Target, a bacterial chemotaxis phosphatase CheX-like domain-containing protein: MLENLKAATFEVLETMFFLFPETLEGVAGLFHGPGVRAWVPIQGPKGLRVGLTVPLKMAQEMGANFLGISTDQLSQEKMEDVLKEAANMVAGAFLGREKASADFHLMPPQITILNLDEEKWEENGNHVLFAVDDYGMEVFLEKNGNS

Starting binder, a nanobody: QVQLVESGGGLVQAGGSLRLSCAASGRTSYNYVMGWFRQAQGKEREFVATIYSFSGITYYTNSVKGRFTISRDDATNTVYLQMNSLKPEDTAIYYCAAVPSYQAGLPLDPRLVDYWGQGTQVTVSS

Modelled complex:
Amino acid sequence: MLENLKAATFEVLETMFFLFPETLEGVAGLFHGPGVRAWVPIQGPKGLRVGLTVPLKMAQEMGANFLGISTDQLSQEKMEDVLKEAANMVAGAFLGREKASADFHLMPPQITILNLDEEKWEENGNHVLFAVDDYGMEVFLEKNGNS
Amino acid sequence: QVQLVESGGGLVQAGGSLRLSCAASGRTSYNYVMGWFRQAQGKEREFVATIYSFSGITYYTNSVKGRFTISRDDATNTVYLQMNSLKPEDTAIYYCAAVPSYQAGLPLDPRLVDYWGQGTQVTVSS
């Protein structure tokens, strides 16, 4: 599952955002300041959610690049819309790689602003950390509650 | 399986308007981006417009910008194409399309479409 989540995330970043993630040691040290977290609840036999967390500056660059505008023209609402779409793309690519049954349904994405300094950044069975340029990025797969 | 059903095609005078609808049914989910393609007689199917499900981001081929408007009703899972200021060059079969979101670059690639509608004829007379 985690290998497919990583592969799905790399595919989306490369093909849809023209970003090229790398696996680096010490990537946890790149998580500072304000960040954006977007996730997709997945209804199905098991309640899941797939999401991503990026620094705010990276989210702004993703929004601007996807929309083909300068960062000066990018509103917070438009940036958030693009990040929600990115989470949806990752969740869809993940389910595709997992060959998930048609009983799994992506639900509308959710988004929040957070302080990256207030989180612990460790890889585990549910969280993968990468570098994208000088940014640290997380992708995660979590239970959405009891099924 | 997703089923796409277009409606709203017909014959119209140049300068007129039509509104196409595409109702999606079956196991539809937010993992598909919907859009419109068209195919004039003797030509390849070409991209017209798309709307992203969550963001509402829209994108149009250059020849229809300012004249066509794509919209979505999430409650009914229906996508609309409002076509104003129609020209004879807009004459084509219009197809609704669904592309997996992670393959939905701008413009949509017809080779990556998972589901097509049956098509609806739009004819614009001079």

The site combines target helices, which carry Met16, Phe66 and the stretch from Asp81 to Gly96, with a loop running from Ala102 to Pro109. At the start, the binder's CDR1 lies along that loop, CDR2 meets Phe66 and Glu85, and CDR3 covers Met89, Gly92 and Ala93. Residues are numbered sequentially along each chain, not by an antibody scheme.

All structures and binding effects here are computed predictions, not laboratory measurements. Each variant makes one substitution in the working design, the best binder so far, and is compared with it.

## Variant 1: S101N

Binder Ser101, in CDR3, only grazes target Met16, Glu85, Asn88 and Met89. What does asparagine do here?

Prediction: The modelled interface improves, and S101N enters the working design. Asn101 packs against target Asn88 and hydrogen-bonds to both its side chain and its backbone. The longer amide probably reaches partners that serine misses, although binder Tyr30 gives up its own bond to Asn88.

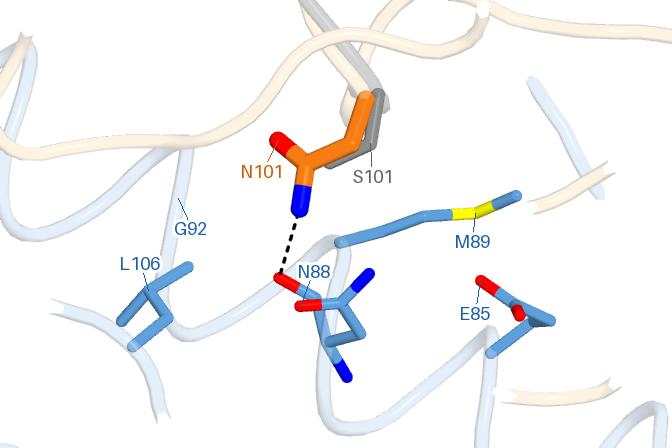
S101N near target Asn88 and Met89, with the old side chain gray, the new one orange and target residues blue. Only one of the repeated predictions is pictured each time, with dashes for its possible hydrogen bonds; only those that persist from model to model count as bonds in the text.

## Variant 2: Y102R

Binder Tyr102, also in CDR3, rests on target Met89, Gly92 and Ala93. Can arginine take its place?

Prediction: This is expected to hurt badly, so tyrosine stays. The variant has no reliable pose from which to read contacts. A flexible, positively charged side chain may be a poor cover for this nonpolar patch.

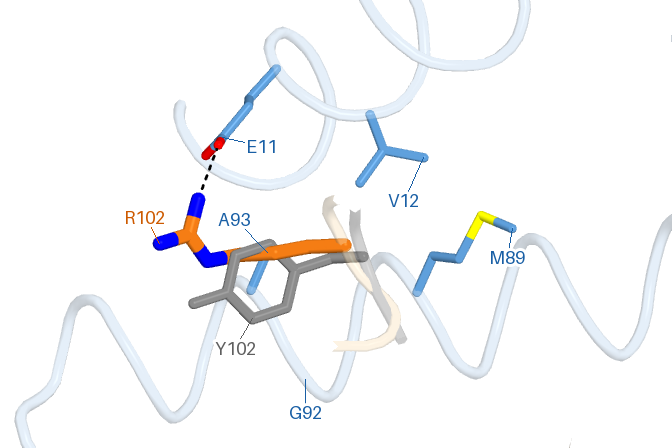
Y102R with target Met89, Gly92 and Ala93.

## Variant 3: M34I

Binder Met34, in CDR1, has no consistent contact with the target. Does isoleucine make a difference?

Prediction: The modelled interface is about as good as before, and Met34 is retained. Ile34 makes no steady contact either. Elsewhere in CDR1, Asn31 gains a hydrogen bond and Arg27 loses one, with little apparent net effect.

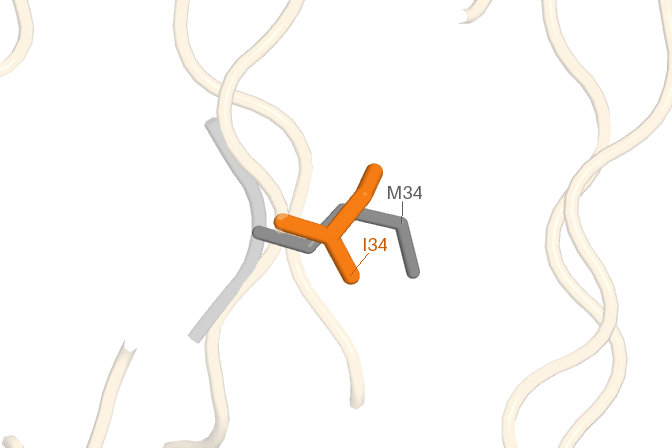
M34I, with no target residue close enough to draw.

## Variant 4: Y102E

The ring of binder Tyr102 covers target Met89, Gly92 and Ala93. How does glutamate fare there?

Prediction: The modelled interface deteriorates sharply, and the substitution is discarded. Glu102 touches Met89 and Ala93 but not Gly92. Glycine leaves a flat spot on the helix, and failing to cover it may be costly.

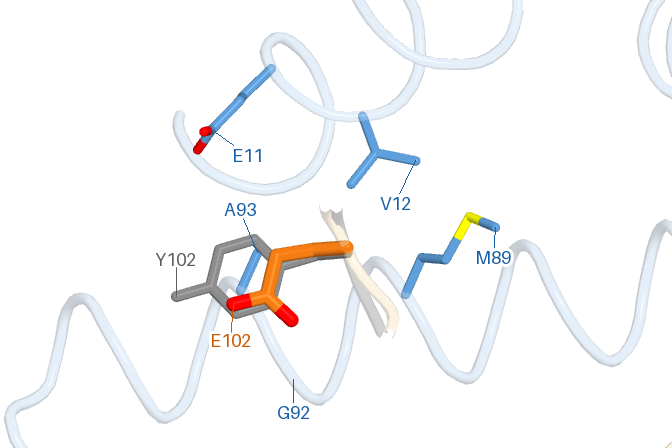
Y102E with target Met89, Gly92 and Ala93.

## Variant 5: Q103V

Binder Gln103, in CDR3, brushes target Met16. What happens with the shorter, nonpolar valine?

Prediction: Valine is expected to hurt and is not adopted. It finds no steady partner, while binder Phe54 loses its packing on target Met107 and binder Leu106 loses target Phe66. The cost may be indirect, through a change in loop shape.

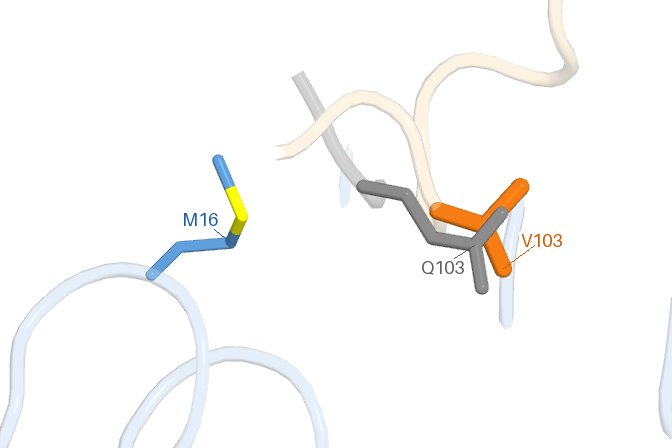
Q103V beside target Met16.

## Variant 6: L106R

Binder Leu106, in CDR3, lies against target Phe66. What follows from exchanging it for arginine?

Prediction: The exchange is expected to help, and L106R is carried forward. Arg106 still packs on Phe66 and adds hydrogen bonds to the backbones of target Met16 and Phe66. Binder Ile57 also comes to rest on Phe66. Arginine's long stem probably stands in for leucine while its tip reaches backbone carbonyls.

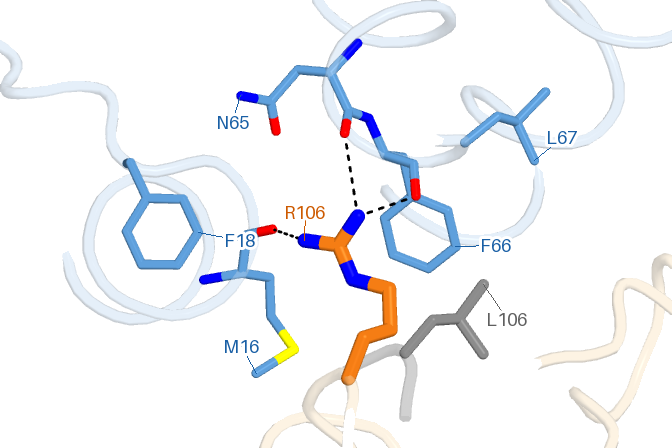
L106R with target Met16, Phe66 and Leu67.

## Variant 7: N101S

Binder Asn101 holds target Asn88 through packing and hydrogen bonds. With Arg106 present, what does returning to serine do?

Prediction: The modelled interface deteriorates, so Asn101 remains. Ser101 makes only glancing contact with target Met16, Asn88 and Met89. Binder Tyr30 recovers its bond to Asn88, but this apparently cannot replace the amide's grip.

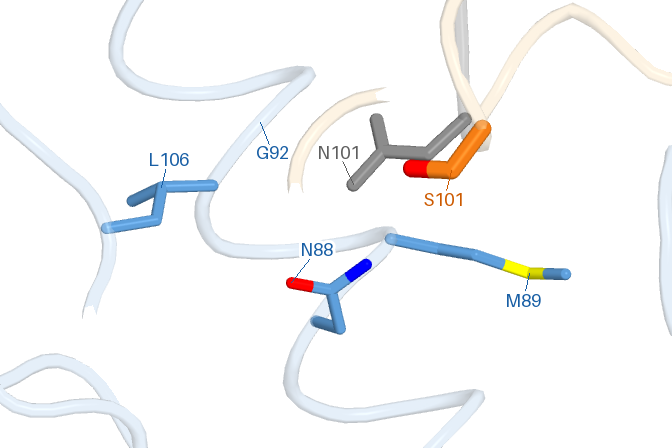
N101S near target Asn88 and Met89.

## Variant 8: A104D

Binder Ala104, in CDR3, sits at the edge of contact with target Met16. How does aspartate suit this spot?

Prediction: A large deterioration appears in the modelled interface, and alanine is kept. Asp104 packs on Met16, but closer contact need not be favorable. A carboxylate pressed against methionine probably sheds water without gaining a polar partner.

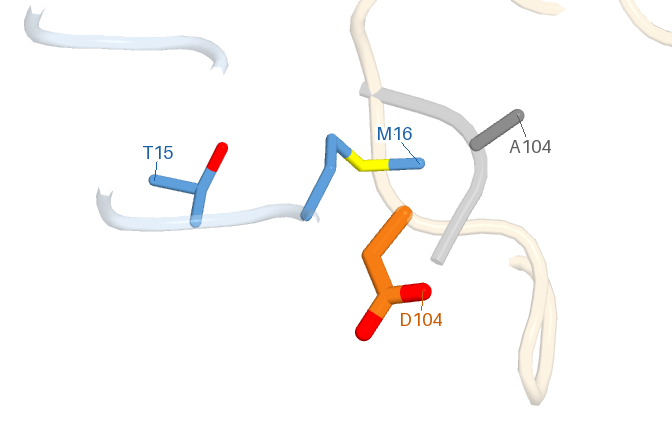
A104D beside target Thr15 and Met16.

## Variant 9: Y52R

Binder Tyr52, in CDR2, packs against target Phe66, Glu85 and Met89. What if it becomes arginine?

Prediction: The modelled interface improves greatly, and Y52R joins the working design. Arg52 keeps those packing partners and forms a salt bridge with Glu85. The pose shifts too, with binder Arg27 bonding to target Gln43 and binder Tyr30 to target Asn88. Charge pairing is the likely driver, though the new pose may contribute.

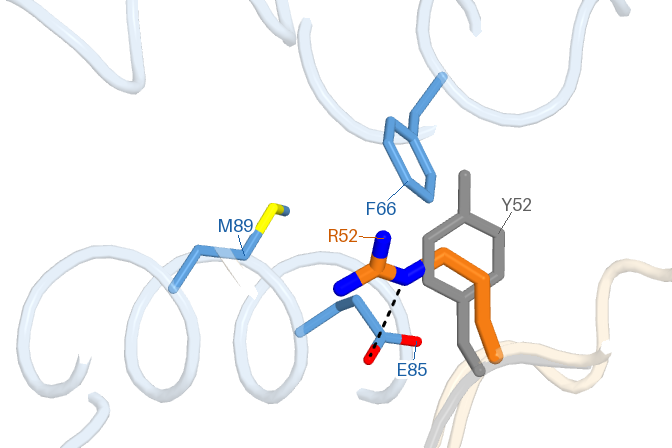
Y52R with target Phe66, Glu85 and Met89.

## Variant 10: Y102M

In the shifted pose, binder Tyr102 still lies over target Met89, Gly92 and Ala93. Can nonpolar methionine do the same job?

Prediction: Methionine is expected to hurt, leaving the working design unchanged. Met102 keeps Ala93 but trades Met89 and Gly92 for target Glu11, Val12 and Met16. Where the side chain lies seems to matter more than how many neighbors it touches.

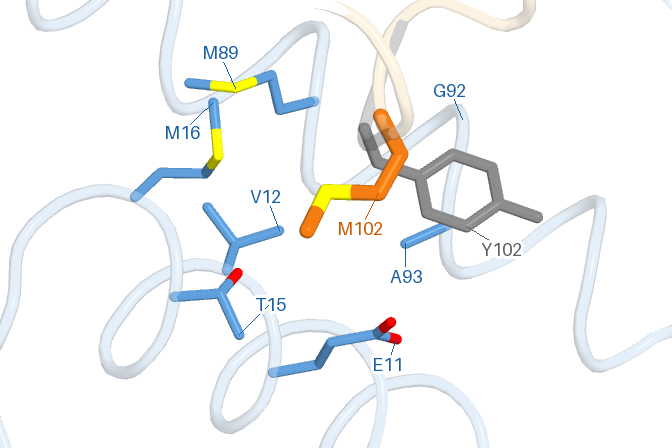
Y102M with target Glu11, Val12, Met16, Met89, Gly92 and Ala93.

## Variant 11: N101S

Binder Asn101 still bonds to the side chain and backbone of target Asn88. How does serine compare now that Arg52 is in place?

Prediction: The modelled interface deteriorates, and asparagine keeps the position. Ser101 manages a hydrogen bond to Asn88 but lacks the backbone bond and the packing. CDR1 also loses contacts, including the backbone pairing of Tyr30 with target Leu106. Serine again seems too short to do everything asparagine does.

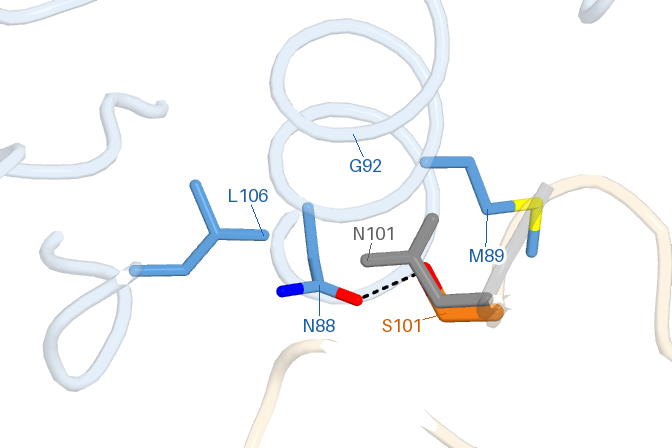
N101S with target Asn88, Met89 and Leu106.

## Variant 12: R52G

Binder Arg52 pairs with target Glu85 and leans on Phe66 and Met89. What is the effect of removing its side chain?

Prediction: Glycine is expected to hurt severely, so Arg52 stays. Gly52 hardly reaches Glu85, and a new backbone bond from binder Ser53 to that residue does not compensate. Together with the tyrosine comparison, this suggests that both bulk and positive charge count here.

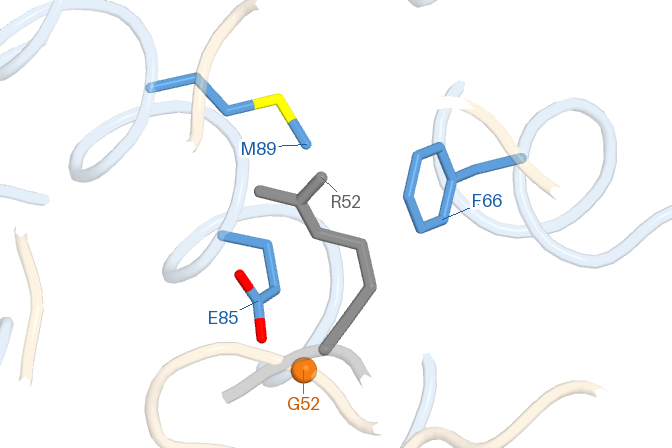
R52G with target Phe66, Glu85 and Met89.

## Variant 13: G56S

Binder Gly56, in CDR2, is only just within reach of target Glu85. What does a small hydroxyl-bearing side chain change?

Prediction: The modelled interface deteriorates, and G56S is set aside. Ser56 has no steady target contact, and binder Phe54 and Ser55 lose their backbone hydrogen bonds to Glu85. Glycine may permit the turn that points those backbone groups at the carboxylate.

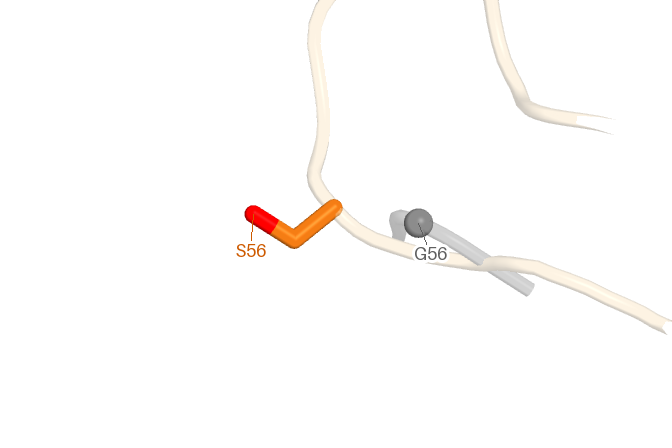
G56S, with no target residue near enough to show.

## Variant 14: Y102E

Binder Tyr102 packs on target Met89, Gly92 and Ala93, in a design that has gained Arg106 and Arg52 since variant 4. What does glutamate do in this setting?

Prediction: The modelled interface neither improves nor deteriorates appreciably, and tyrosine is retained. This time Glu102 covers Gly92 along with Met89 and Ala93, and binder Asn101 gains packing and a hydrogen bond with Met89. Preserved coverage may explain the contrast with variant 4, so a substitution's effect can depend on the surrounding design.

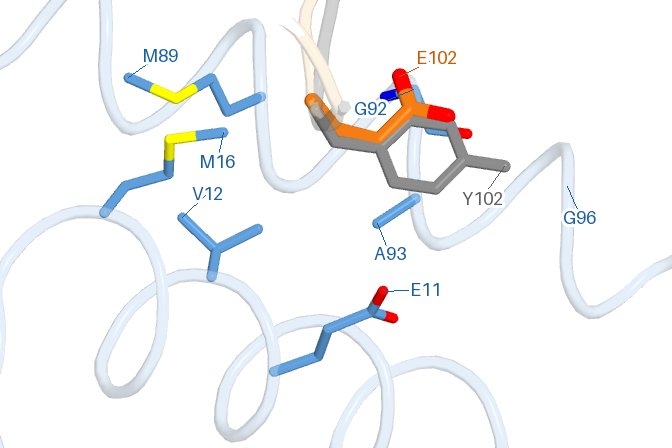
Y102E with target Met89, Gly92, Ala93 and Gly96.

## Variant 15: P107G

Binder Pro107, in CDR3, has no regular partner on the target. Does swapping rigid proline for flexible glycine matter?

Prediction: The swap is expected to make little difference and is not carried forward. Gly107 also stays clear of the target, and the other contacts persist. The loop apparently does not rely on this proline to hold its pose.

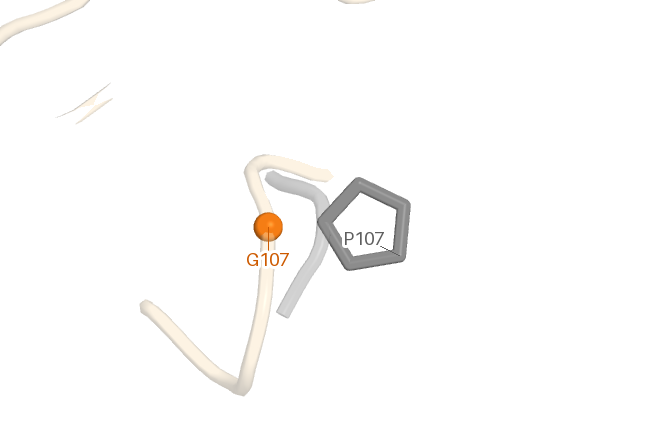
P107G, with no target residue within drawing range.

## Variant 16: N101P

The hydrogen bonds of binder Asn101 go to target Asn88. What happens when proline occupies the position?

Prediction: The modelled interface deteriorates steeply, and Asn101 is kept. Pro101 packs on Asn88 and Met89 but cannot donate hydrogen bonds. CDR1 rearranges as well, with Thr28 and Ser29 bonding to the target loop while Tyr30 loses its backbone bonds. Lost polar contacts and a constrained backbone probably both contribute.

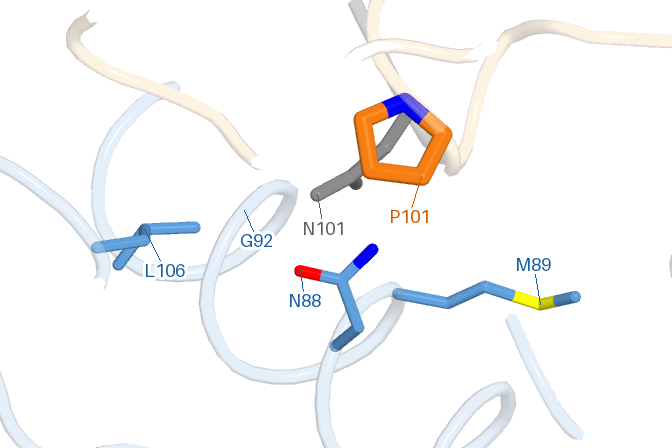
N101P near target Asn88 and Met89.

## Variant 17: S55I

Binder Ser55, in CDR2, hydrogen-bonds to target Glu85 through both hydroxyl and backbone. How does the larger, nonpolar isoleucine compare?

Prediction: It is expected to hurt a great deal and is not adopted. Ile55 packs on target Phe66 and Asp81, but the bonds to Glu85 disappear. The added packing seems a poor exchange for hydrogen bonds to a charged group.

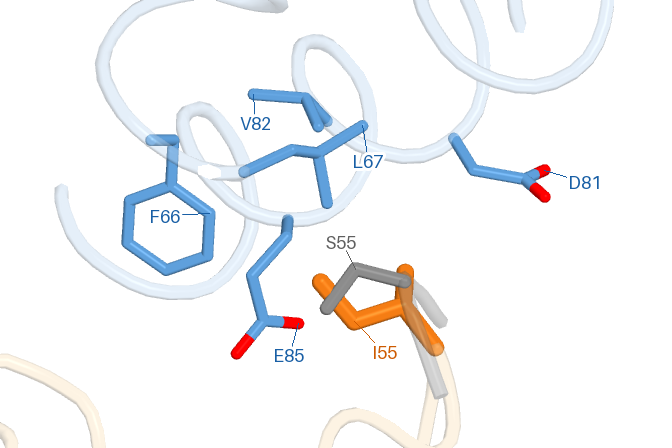
S55I with target Phe66, Asp81 and Glu85.

## Variant 18: Y30I

Binder Tyr30, in CDR1, packs on target Leu106, Met107 and Pro108, while its backbone bonds to target Asn88 and Leu106. Can isoleucine fill this role?

Prediction: The modelled interface deteriorates markedly, so Tyr30 remains. Ile30 makes no steady contact, the pose shifts, and binder Arg27, Ser29 and Asn31 lose contacts too. The ring probably anchors CDR1, positioning backbone bonds that a shorter, branched side chain cannot sustain.

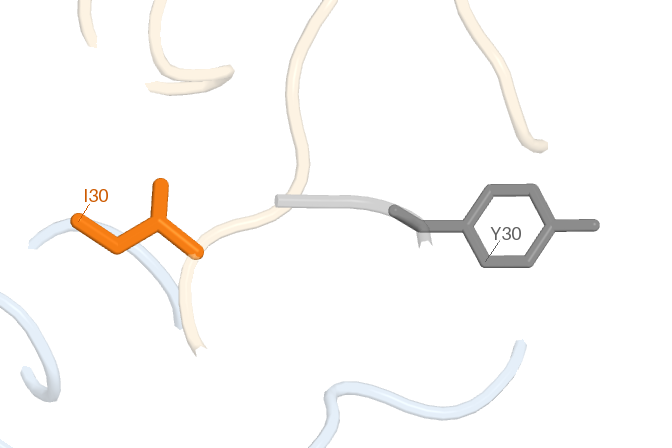
Y30I, with the old binder laid onto the new pose and no target residue close enough to draw.

## What the target wants

The best design overall is variant 9, which combines S101N, L106R and Y52R. Its interface is modelled with confidence and is predicted to be far better than the starting one.

Final sequence: QVQLVESGGGLVQAGGSLRLSCAASGRTSYNYVMGWFRQAQGKEREFVATIRSFSGITYYTNSVKGRFTISRDDATNTVYLQMNSLKPEDTAIYYCAAVPNYQAGRPLDPRLVDYWGQGTQVTVSS

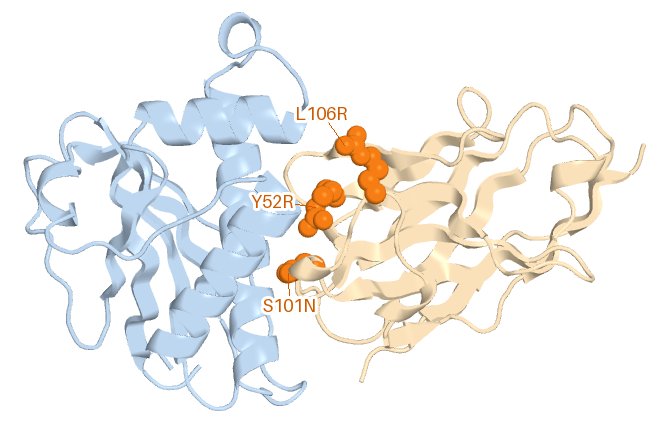
The final complex, with the target pale blue, the binder pale orange and side chains that differ from the start as orange spheres.

The predictions favor a binder that supplies polar partners to target Glu85 and Asn88. For Glu85, that means a long, positive side chain at binder position 52, a small hydrogen-bond donor at 55, and glycine at 56, which seems to support the neighboring backbone bonds. For Asn88, it means an amide at binder position 101.

Packing surrounds this polar center. Binder Tyr30 anchors CDR1 on the target loop, Phe54 spans helix and loop, and Ile57 covers target Phe66 and Leu67. At binder position 102, the models favor coverage of target Met89, Gly92 and Ala93 together: tyrosine provides it consistently, glutamate in only one setting. Arginine is preferred to leucine at binder position 106, although its backbone bonds are not among the steady contacts of the final pose.

The predictions argue against aspartate at binder position 104, valine at 103, arginine or methionine at 102, and isoleucine at 30. They also disfavor trading hydrogen bonds at 55 or 101 for nonpolar packing. Binder positions 34 and 107 tolerate the substitutions tried, with no expected gain.